The starting design was a helical minibinder of 69 residues, lying with its second and third helices across the strands and loops of its target, a DNA-directed RNA polymerase subunit from flowering plants (Mesangiospermae). None of these binders was made or tested, so every structure and every effect on binding is a prediction.

The target: MFFHIVLERNMQLHPRHFGPHLRDKLVSKLIKDVEGTCSGRHGFVVAITGVEEIGKGLIREGTGYVTFPVKYQCVVFRPFKGEILEAVVTMVNKMGFFAEAGPVQIFVSNHVKIQKESEVRLKVIGTRVDATEIFCIGTIKDDFLGVISDPGAAV

The starting design: MSDAELRRRIRELLRLVAEEEDIQEARRLMKELMFVIAKIDLTIEENQAVIRVYIRGRRRGKEAEAAAQ

Modelled complex:
């Protein structure tokens, strides 16, 4: 599901970027560094929608880099138990298959009749939130779940 | 902007992203969609619709990058 939240990140900036465009440089760096990354338990950062606060820069002695505490607003994606997702099978083994739904990795056990690259509809039955990854356990054991499409047959 | 107007805009953006053939324009429309959904509490159905479009859009982007190699 999508959520709108406020997160905080310490942003380092080299003094060569100081000047009348400092804020623009800092915001551009924030977007580049954060959008498309996982933010621990908060989920995957889809889009930064605003900057709430830029704190005072603190100079690190010896290096000259300056650290700015930045509060920003963003839309995040985080899967929940019971959620229905459409995913693409990335790997199949004896134990089941792995699938990908955007930034989310999903494992489904005991389904040996699934092709790599098939599109499947699955239900999330468990989530494991890592500092760097979002993992789920899913199921296709229901009438409305399972293969939606296969990669197609060669002519 | 009222909740009803925001929900109408969300439905319009979902259609526009899904129909857009230019990947850069589809990304721009997806970004606009994220700004709109930030202003309202989505229903479960609306959230699922946005998720489907977002996931398919990410896959299109990955396939386009692979094809450009």
């Amino acid at each position: 599901m999508f959520f709108h939240i406020v997160l905080e990140r310490n942003m380092q900036l080299h003094p060569r970027h100081f000047g009348p465009h400092l804020r623009d440089k800092l915001v551009s760096k924030l977007i580049k560094d954060v959008e498309g990354t996982c933010s621990g338990r908060h989920g995957f950062v889809v889009a930064i929608t605003g900057v709430e606060e830029i704190g005072k820069g603190l100079i690190r002695e010896g290096t000259g880099y300056v650290t700015f505490p930045v509060k920003y607003q963003c839309v995040v994606f985080r899967p929940f138990k019971g959620e229905i997702l459409e995913a693409v099978v990335t790997m199949v083994n004896k134990m089941g298959f792995f699938a990908e739904a955007g930034p989310v990795q999903i494992f489904v056990s005991n389904h040996v009749k699934i092709q790599k690259e098939s599109e499947v509809r699955l239900k999330v039955i468990g989530t494991r939130v890592d500092a760097t990854e979002i993992f789920c356990i899913g199921t296709i054991k229901d009438d409305f779940l399972g293969v939606i499409s296969d990669p197609g047959a060669a002519v | 902007m009222s909740d009803a107007e925001l929900r109408r805009r969300i439905r319009e953006l979902l259609r526009l992203v899904a129909e857009e053939e230019d990947i850069q324009e589809a990304r721009r429309l997806m970004k606009e969609l994220m700004f709109v959904i930030a202003k309202i509490d989505l229903t479960i159905e609306e959230n699922q619709a946005v998720i489907r479009v977002y996931i398919r859009g990410r896959r299109r982007g990955k396939e386009a990058e692979a094809a450009a190699q």

The binder gathered M34, I37, V50, I51 and Y54 around the target's F2, part of a hydrophobic patch with V46, V75 and F77. Binder A38 and N47 added hydrogen bonds, while K31, R52 and K62 formed salt bridges with target glutamates. Each new design came from the best one so far, which I'll call the parent sequence.

We begin on helix 3 with Y54E, which was predicted to bind far worse. The tyrosine had rested against target F2, V46 and P103, and with glutamate the binder could not be placed reliably. A charged carboxylate was probably a poor substitute for a ring on so nonpolar a surface.

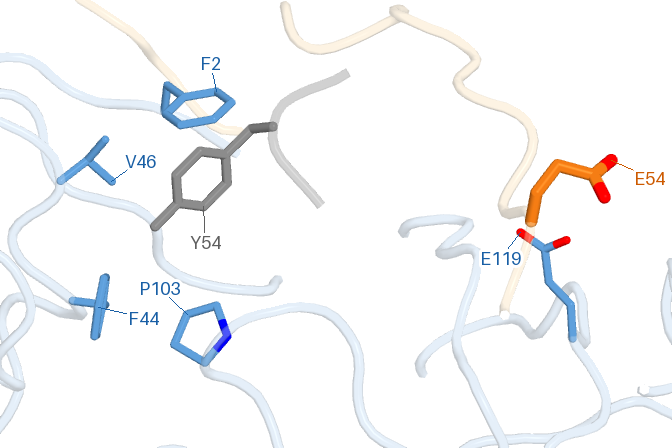
Y54E laid onto the parent's pose near target F2, V46 and P103, with the old side chain gray, the new one orange and target residues blue. The close-ups each come from a single predicted structure, whose polar contacts are dashed; the text goes by what most predictions agree on, which may be fewer bonds.

With R52K and I55W together, predicted binding was essentially unchanged. Lysine kept the salt bridge to target E86 and added one to E119. Tryptophan left target A101 for F44, G102 and P103, but binder R58 lost G102 and P103, and binder K62 lost its salt bridge. Gains and losses may have cancelled, and the parent sequence stayed.

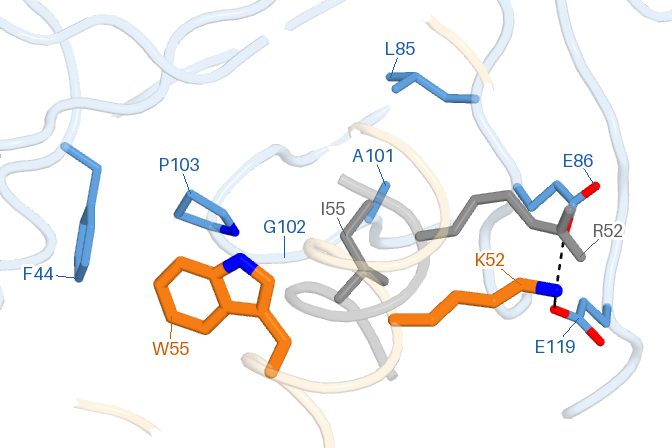
R52K and I55W with target F44, E86, G102, P103 and E119.

On helix 2, the pair K31R and M34I was predicted to boost binding. Arginine preserved the salt bridge to target E35, and isoleucine held on to target F2, V46 and V75 while giving up A47. A branched, less flexible side chain might suit that patch, but the contacts showed no clear cause, and neither edit was tested alone. Both entered the parent sequence.

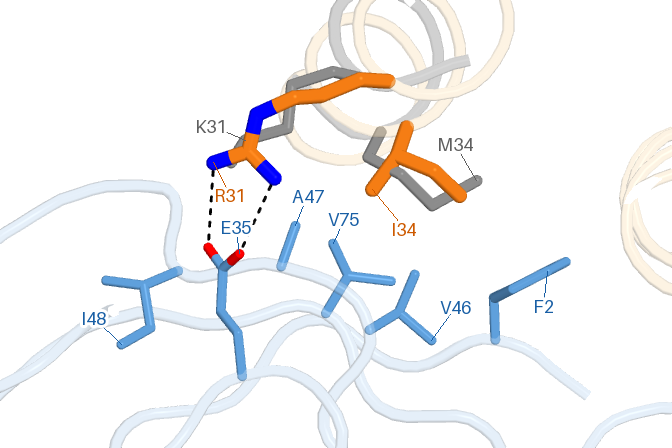
K31R and M34I with target F2, E35, V46 and V75.

A design carrying I34H and I37N ranked far lower. Both isoleucines had touched target F2, with binder I34 also reaching V46 and V75, and their replacements left no dependable pose. Polar groups presumably cost too much to bury there.

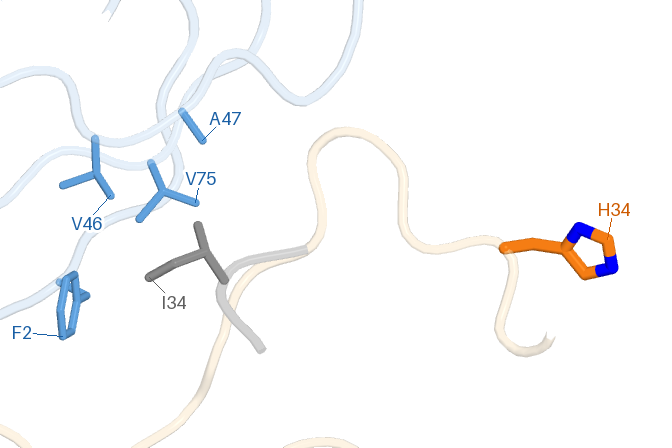
I34H, superimposed on the parent's pose, beside target F2, V46 and V75.

Next came A38L with I51V, computed to be strongly unfavorable. Leucine stayed against target H4 and reached T49 and V75, but the backbone hydrogen bond that alanine had made to H4 disappeared. Valine kept target F2 and F77 and lost M1, while binder N47 lost its hydrogen bond to the F2 backbone. The added nonpolar contact apparently did not make up for these losses.

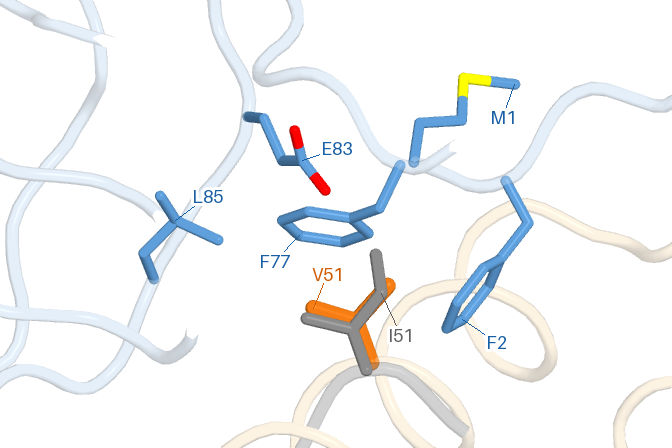
I51V among target M1, F2 and F77.

Pairing I51V with N47V was predicted to diminish binding greatly. The asparagine had touched target M1 and F2 and hydrogen-bonded to the F2 backbone. Valine, whose side chain cannot make that bond, kept only M1, and position 51 again lost M1. This design and the previous one shared both I51V and the missing bond, so the two explanations could not be separated.

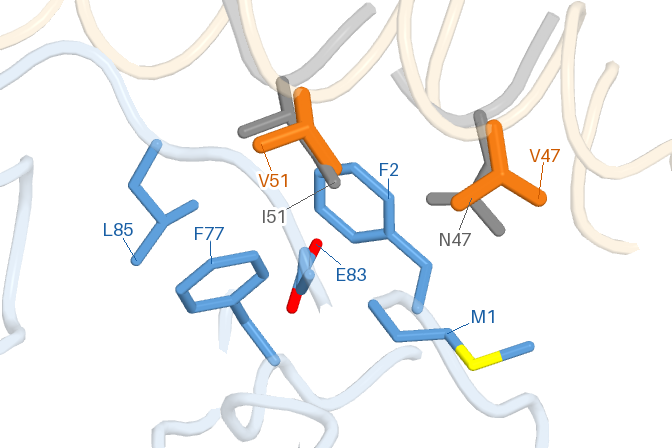
N47V and I51V near target M1, F2 and F77.

The single edit Y54Q left predicted binding much reduced. Glutamine only grazed target F2, V46 and P103, where the ring had sat snugly, and binder I34 and R58 lost target F2 and F44 respectively. Since glutamine is neutral, charge was probably not the whole problem with Y54E. Both results pointed to the loss of the tyrosine itself.

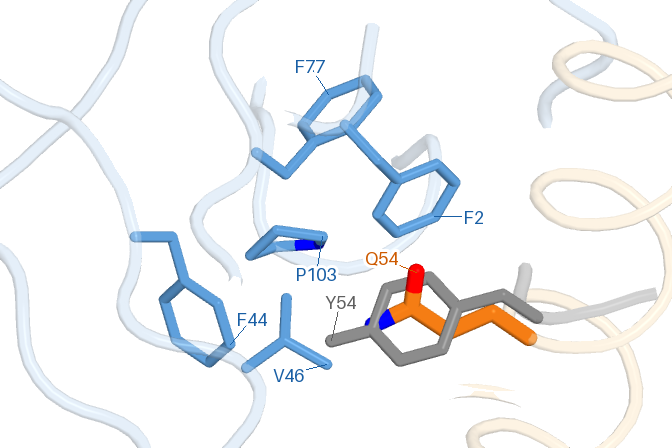
Y54Q facing target F2, V46 and P103.

Combining the reversion I34M with R58H gave a design predicted to bind worse. Methionine regained target A47, while the shorter histidine kept target G102 and P103 but no longer reached F44. Either edit could have been responsible.

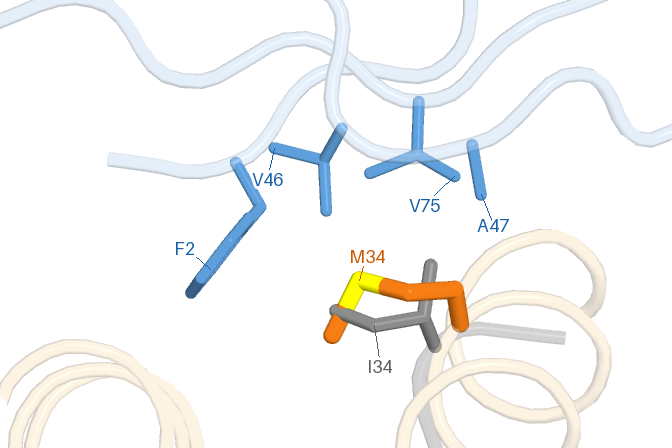
I34M beside target F2, V46, A47 and V75.

R52N with I55Y ranked far below the parent sequence. Asparagine gave up the salt bridge to target E86 and merely brushed I84. Tyrosine spread from target A101 to F77, L85 and G102, and binder R59 gained a salt bridge to E119. The earlier design with lysine and tryptophan here had held level, so the lost positive charge was a plausible cause, though the tyrosine could not be cleared.

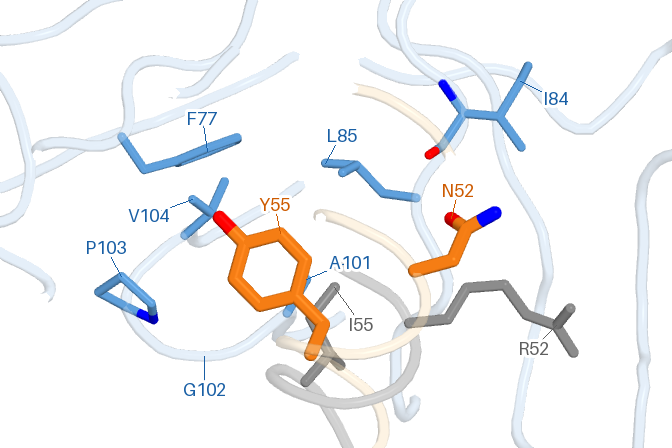
R52N and I55Y with target F77, I84, L85 and A101.

On its own, I34Y was computed to be unfavorable. Tyrosine kept target V46 and picked up A47, but lost F2 and V75. The large ring seemed to fit this part of the patch less well than the compact isoleucine.

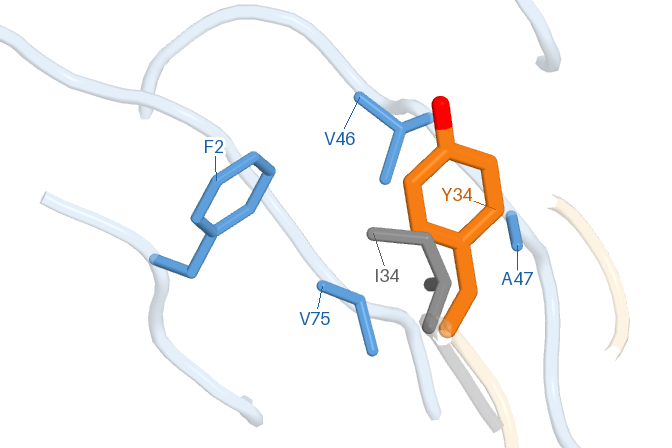
I34Y near target F2, V46, A47 and V75.

After V50I, predicted binding was about the same. Both side chains leaned on target F2, and the extra carbon found no new partner. The parent sequence kept its valine.

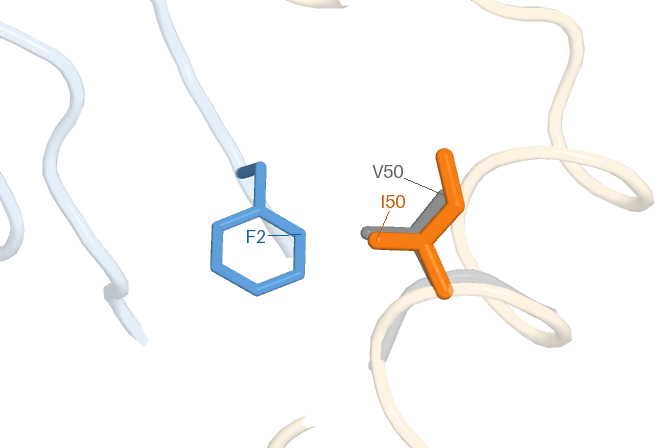
V50I next to target F2.

The design with V50M and I55W was predicted to bind worse. Methionine still met target F2, and tryptophan added F44, F77, G102 and P103 to the existing A101 contact. However, binder I34 lost F2, and binder R58 again lost G102 and P103. In both designs containing it, tryptophan appeared to compete with that arginine for the same loop, although methionine may have contributed here.

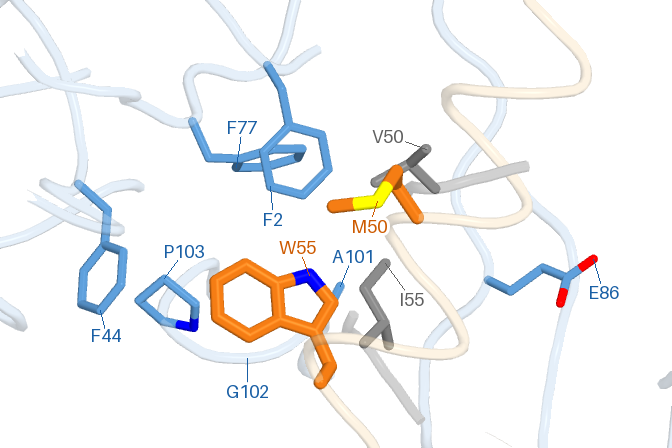
V50M and I55W with target F2, F44, F77, G102 and P103.

At the same position, I55T alone was predicted to bind better. Where isoleucine had touched target A101, threonine lay against E100 and hydrogen-bonded to the backbone of G102. Binder Q48 also gained a hydrogen bond to the backbone of target I84, though some packing was lost elsewhere. A small side chain with a hydroxyl likely suited the loop's available backbone, and T55 was carried forward.

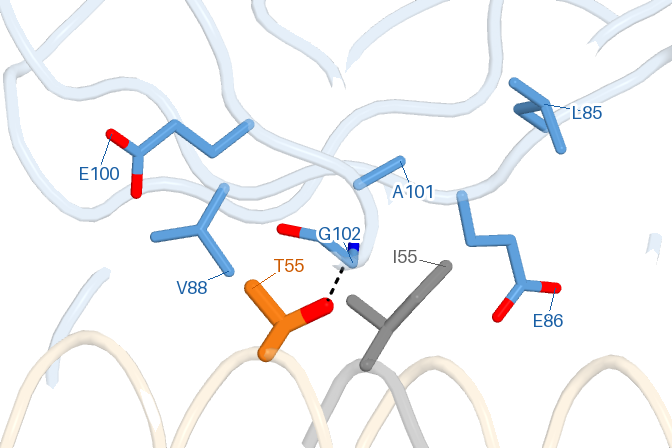
I55T beside target E100, A101 and G102.

Then Q48S, R52K and R59P were made together, and predicted binding was sharply reduced. Serine lost the bond to target I84, while lysine bridged E86 and E119. Proline surrendered the arginine's contact with target V88 and its salt bridges to E100 and E117. The binder shifted, and its A38 and N47 lost their hydrogen bonds. Proline may have distorted helix 3, but its effect was not isolated.

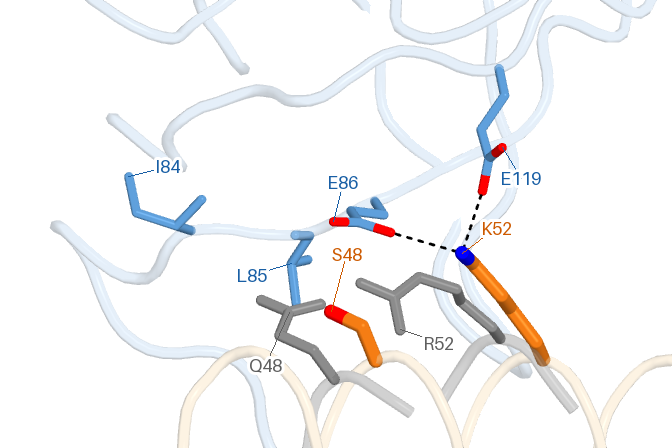
Q48S and R52K with target I84, E86 and E119.

The combination of F35V, Q48G and Y54F was computed to be highly unfavorable. In the parent sequence, F35 had covered target T49, Q48 had bonded to target I84, and Y54 had spanned target F2, V46, G102 and P103. No trustworthy pose emerged afterward. Lost bulk, a helix-loosening glycine and the missing hydroxyl were all possible causes.

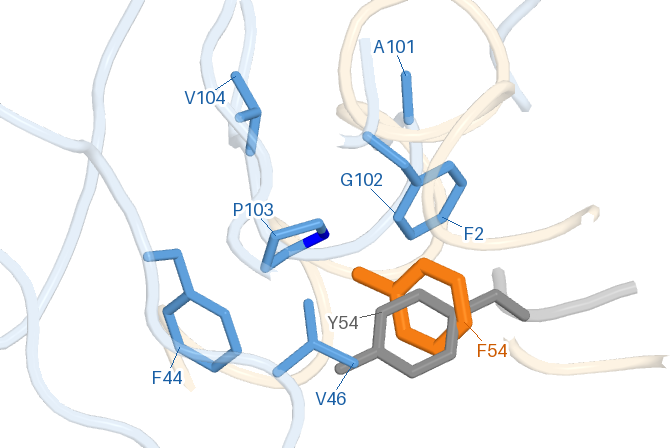
Y54F laid onto the parent's pose near target F2, V46, G102 and P103.

With I10T, I51S and E63L, predicted binding was improved. Position 10, on helix 1, made no lasting target contact before or after. Serine only skimmed target F2, F77 and L85, where isoleucine had pressed against F2, F77 and A101. Leucine just reached target E117, where glutamate had had no stable partner. Binder I34 and N47 regained contact with F2, although the Q48 hydrogen bond was lost. Removing a negative charge near an acidic surface may have helped, but the contacts did not settle the cause. All three edits joined the parent sequence.

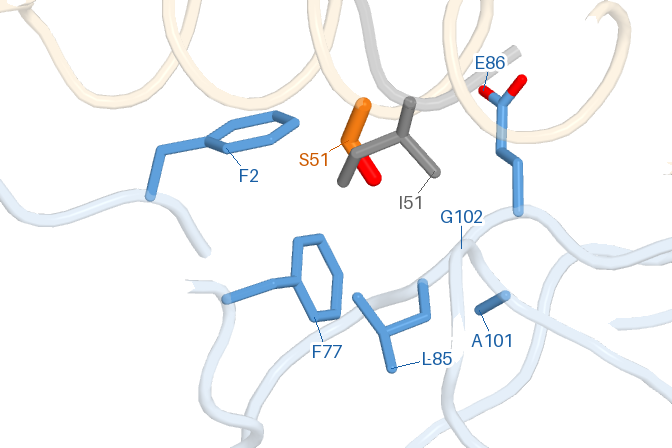
I51S near target F2, F77, L85 and A101.

A design with F35L, A38P and R58F ranked lower. Leucine loosened the contact with target T49, and proline, which lacks an amide hydrogen, lost the backbone bond to target H4. Phenylalanine stayed on target G102 and P103 and added F44, but dropped the arginine's hydrogen bond to G102. Binder R52 also lost its salt bridge, so the polar losses may have outweighed new packing around target F77.

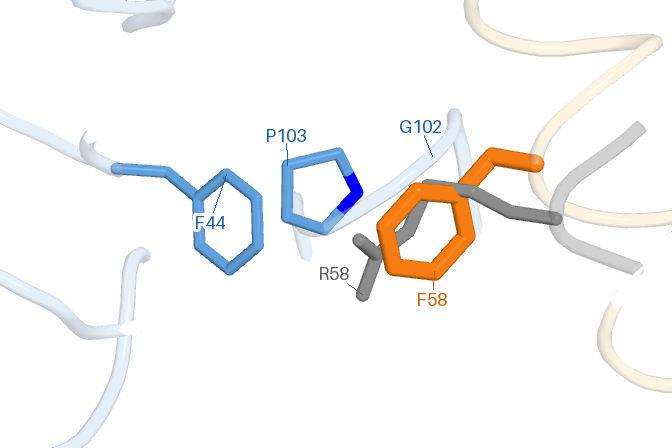
R58F with target F44, G102 and P103.

N47W was predicted to diminish binding. Tryptophan retained target M1 and F2 and added E83 and L85, but forfeited the hydrogen bond to the F2 backbone. In keeping with the N47V design, that bond seemed worth more than a nonpolar side chain.

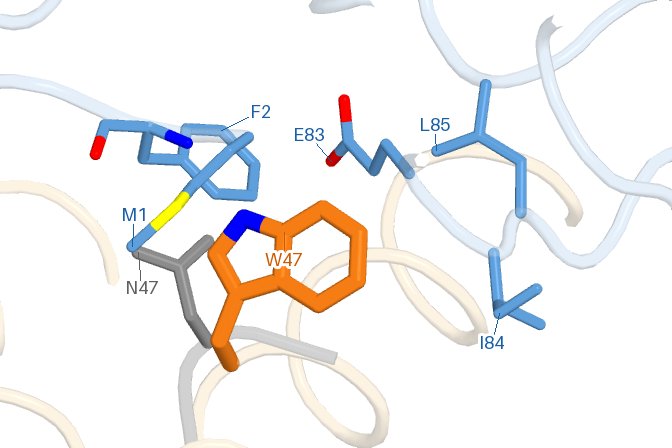
N47W among target M1, F2, E83 and L85.

The best design overall therefore carried I10T, K31R, M34I, I51S, I55T and E63L. It ranked far higher than the start, and its interface was predicted with confidence.

Its sequence: MSDAELRRRTRELLRLVAEEEDIQEARRLMRELIFVIAKIDLTIEENQAVSRVYTRGRRRGKLAEAAAQ

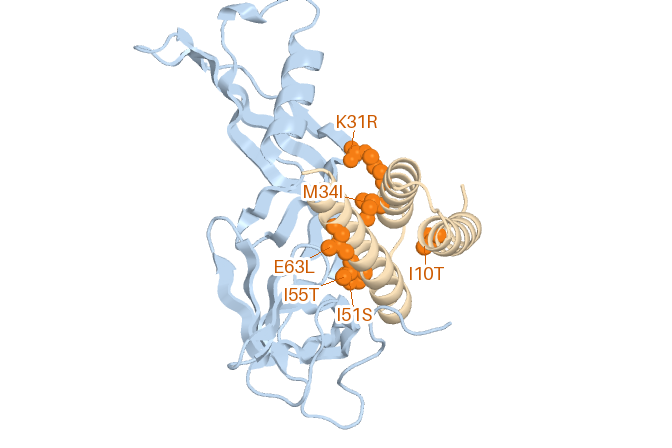
The final complex, with the target pale blue, the binder pale orange and the side chains that differ from the start as orange spheres.

So what did this target want from a binder? The predictions favored nonpolar cover for target F2, V46 and V75, supplied by a compact isoleucine at binder position 34 and tyrosine at 54, alongside I37 and either valine or isoleucine at 50. Position 51 could be as small as serine, at least with its accompanying edits. Around that patch, they favored hydrogen bonds: the backbone of binder A38 to target H4, asparagine at 47 to the target's F2 backbone, and threonine at 55 and arginine at 58 to its G102 backbone. Positive side chains at binder positions 31, 52, 56, 59 and 62 completed the modelled interface, pairing with target E35, E86, E119, E117 and E100 respectively.

The single edits argued against trading the tyrosine at 54 for glutamate or glutamine, and against large rings at 34 or 47. The combined edits, with less certainty, argued against polar residues at 34 and 37, bulk at 38, loss of the charge at 52, and proline or glycine in the contacting helices. Again and again, designs that touched more of the target while giving up a hydrogen bond or salt bridge were predicted to bind worse.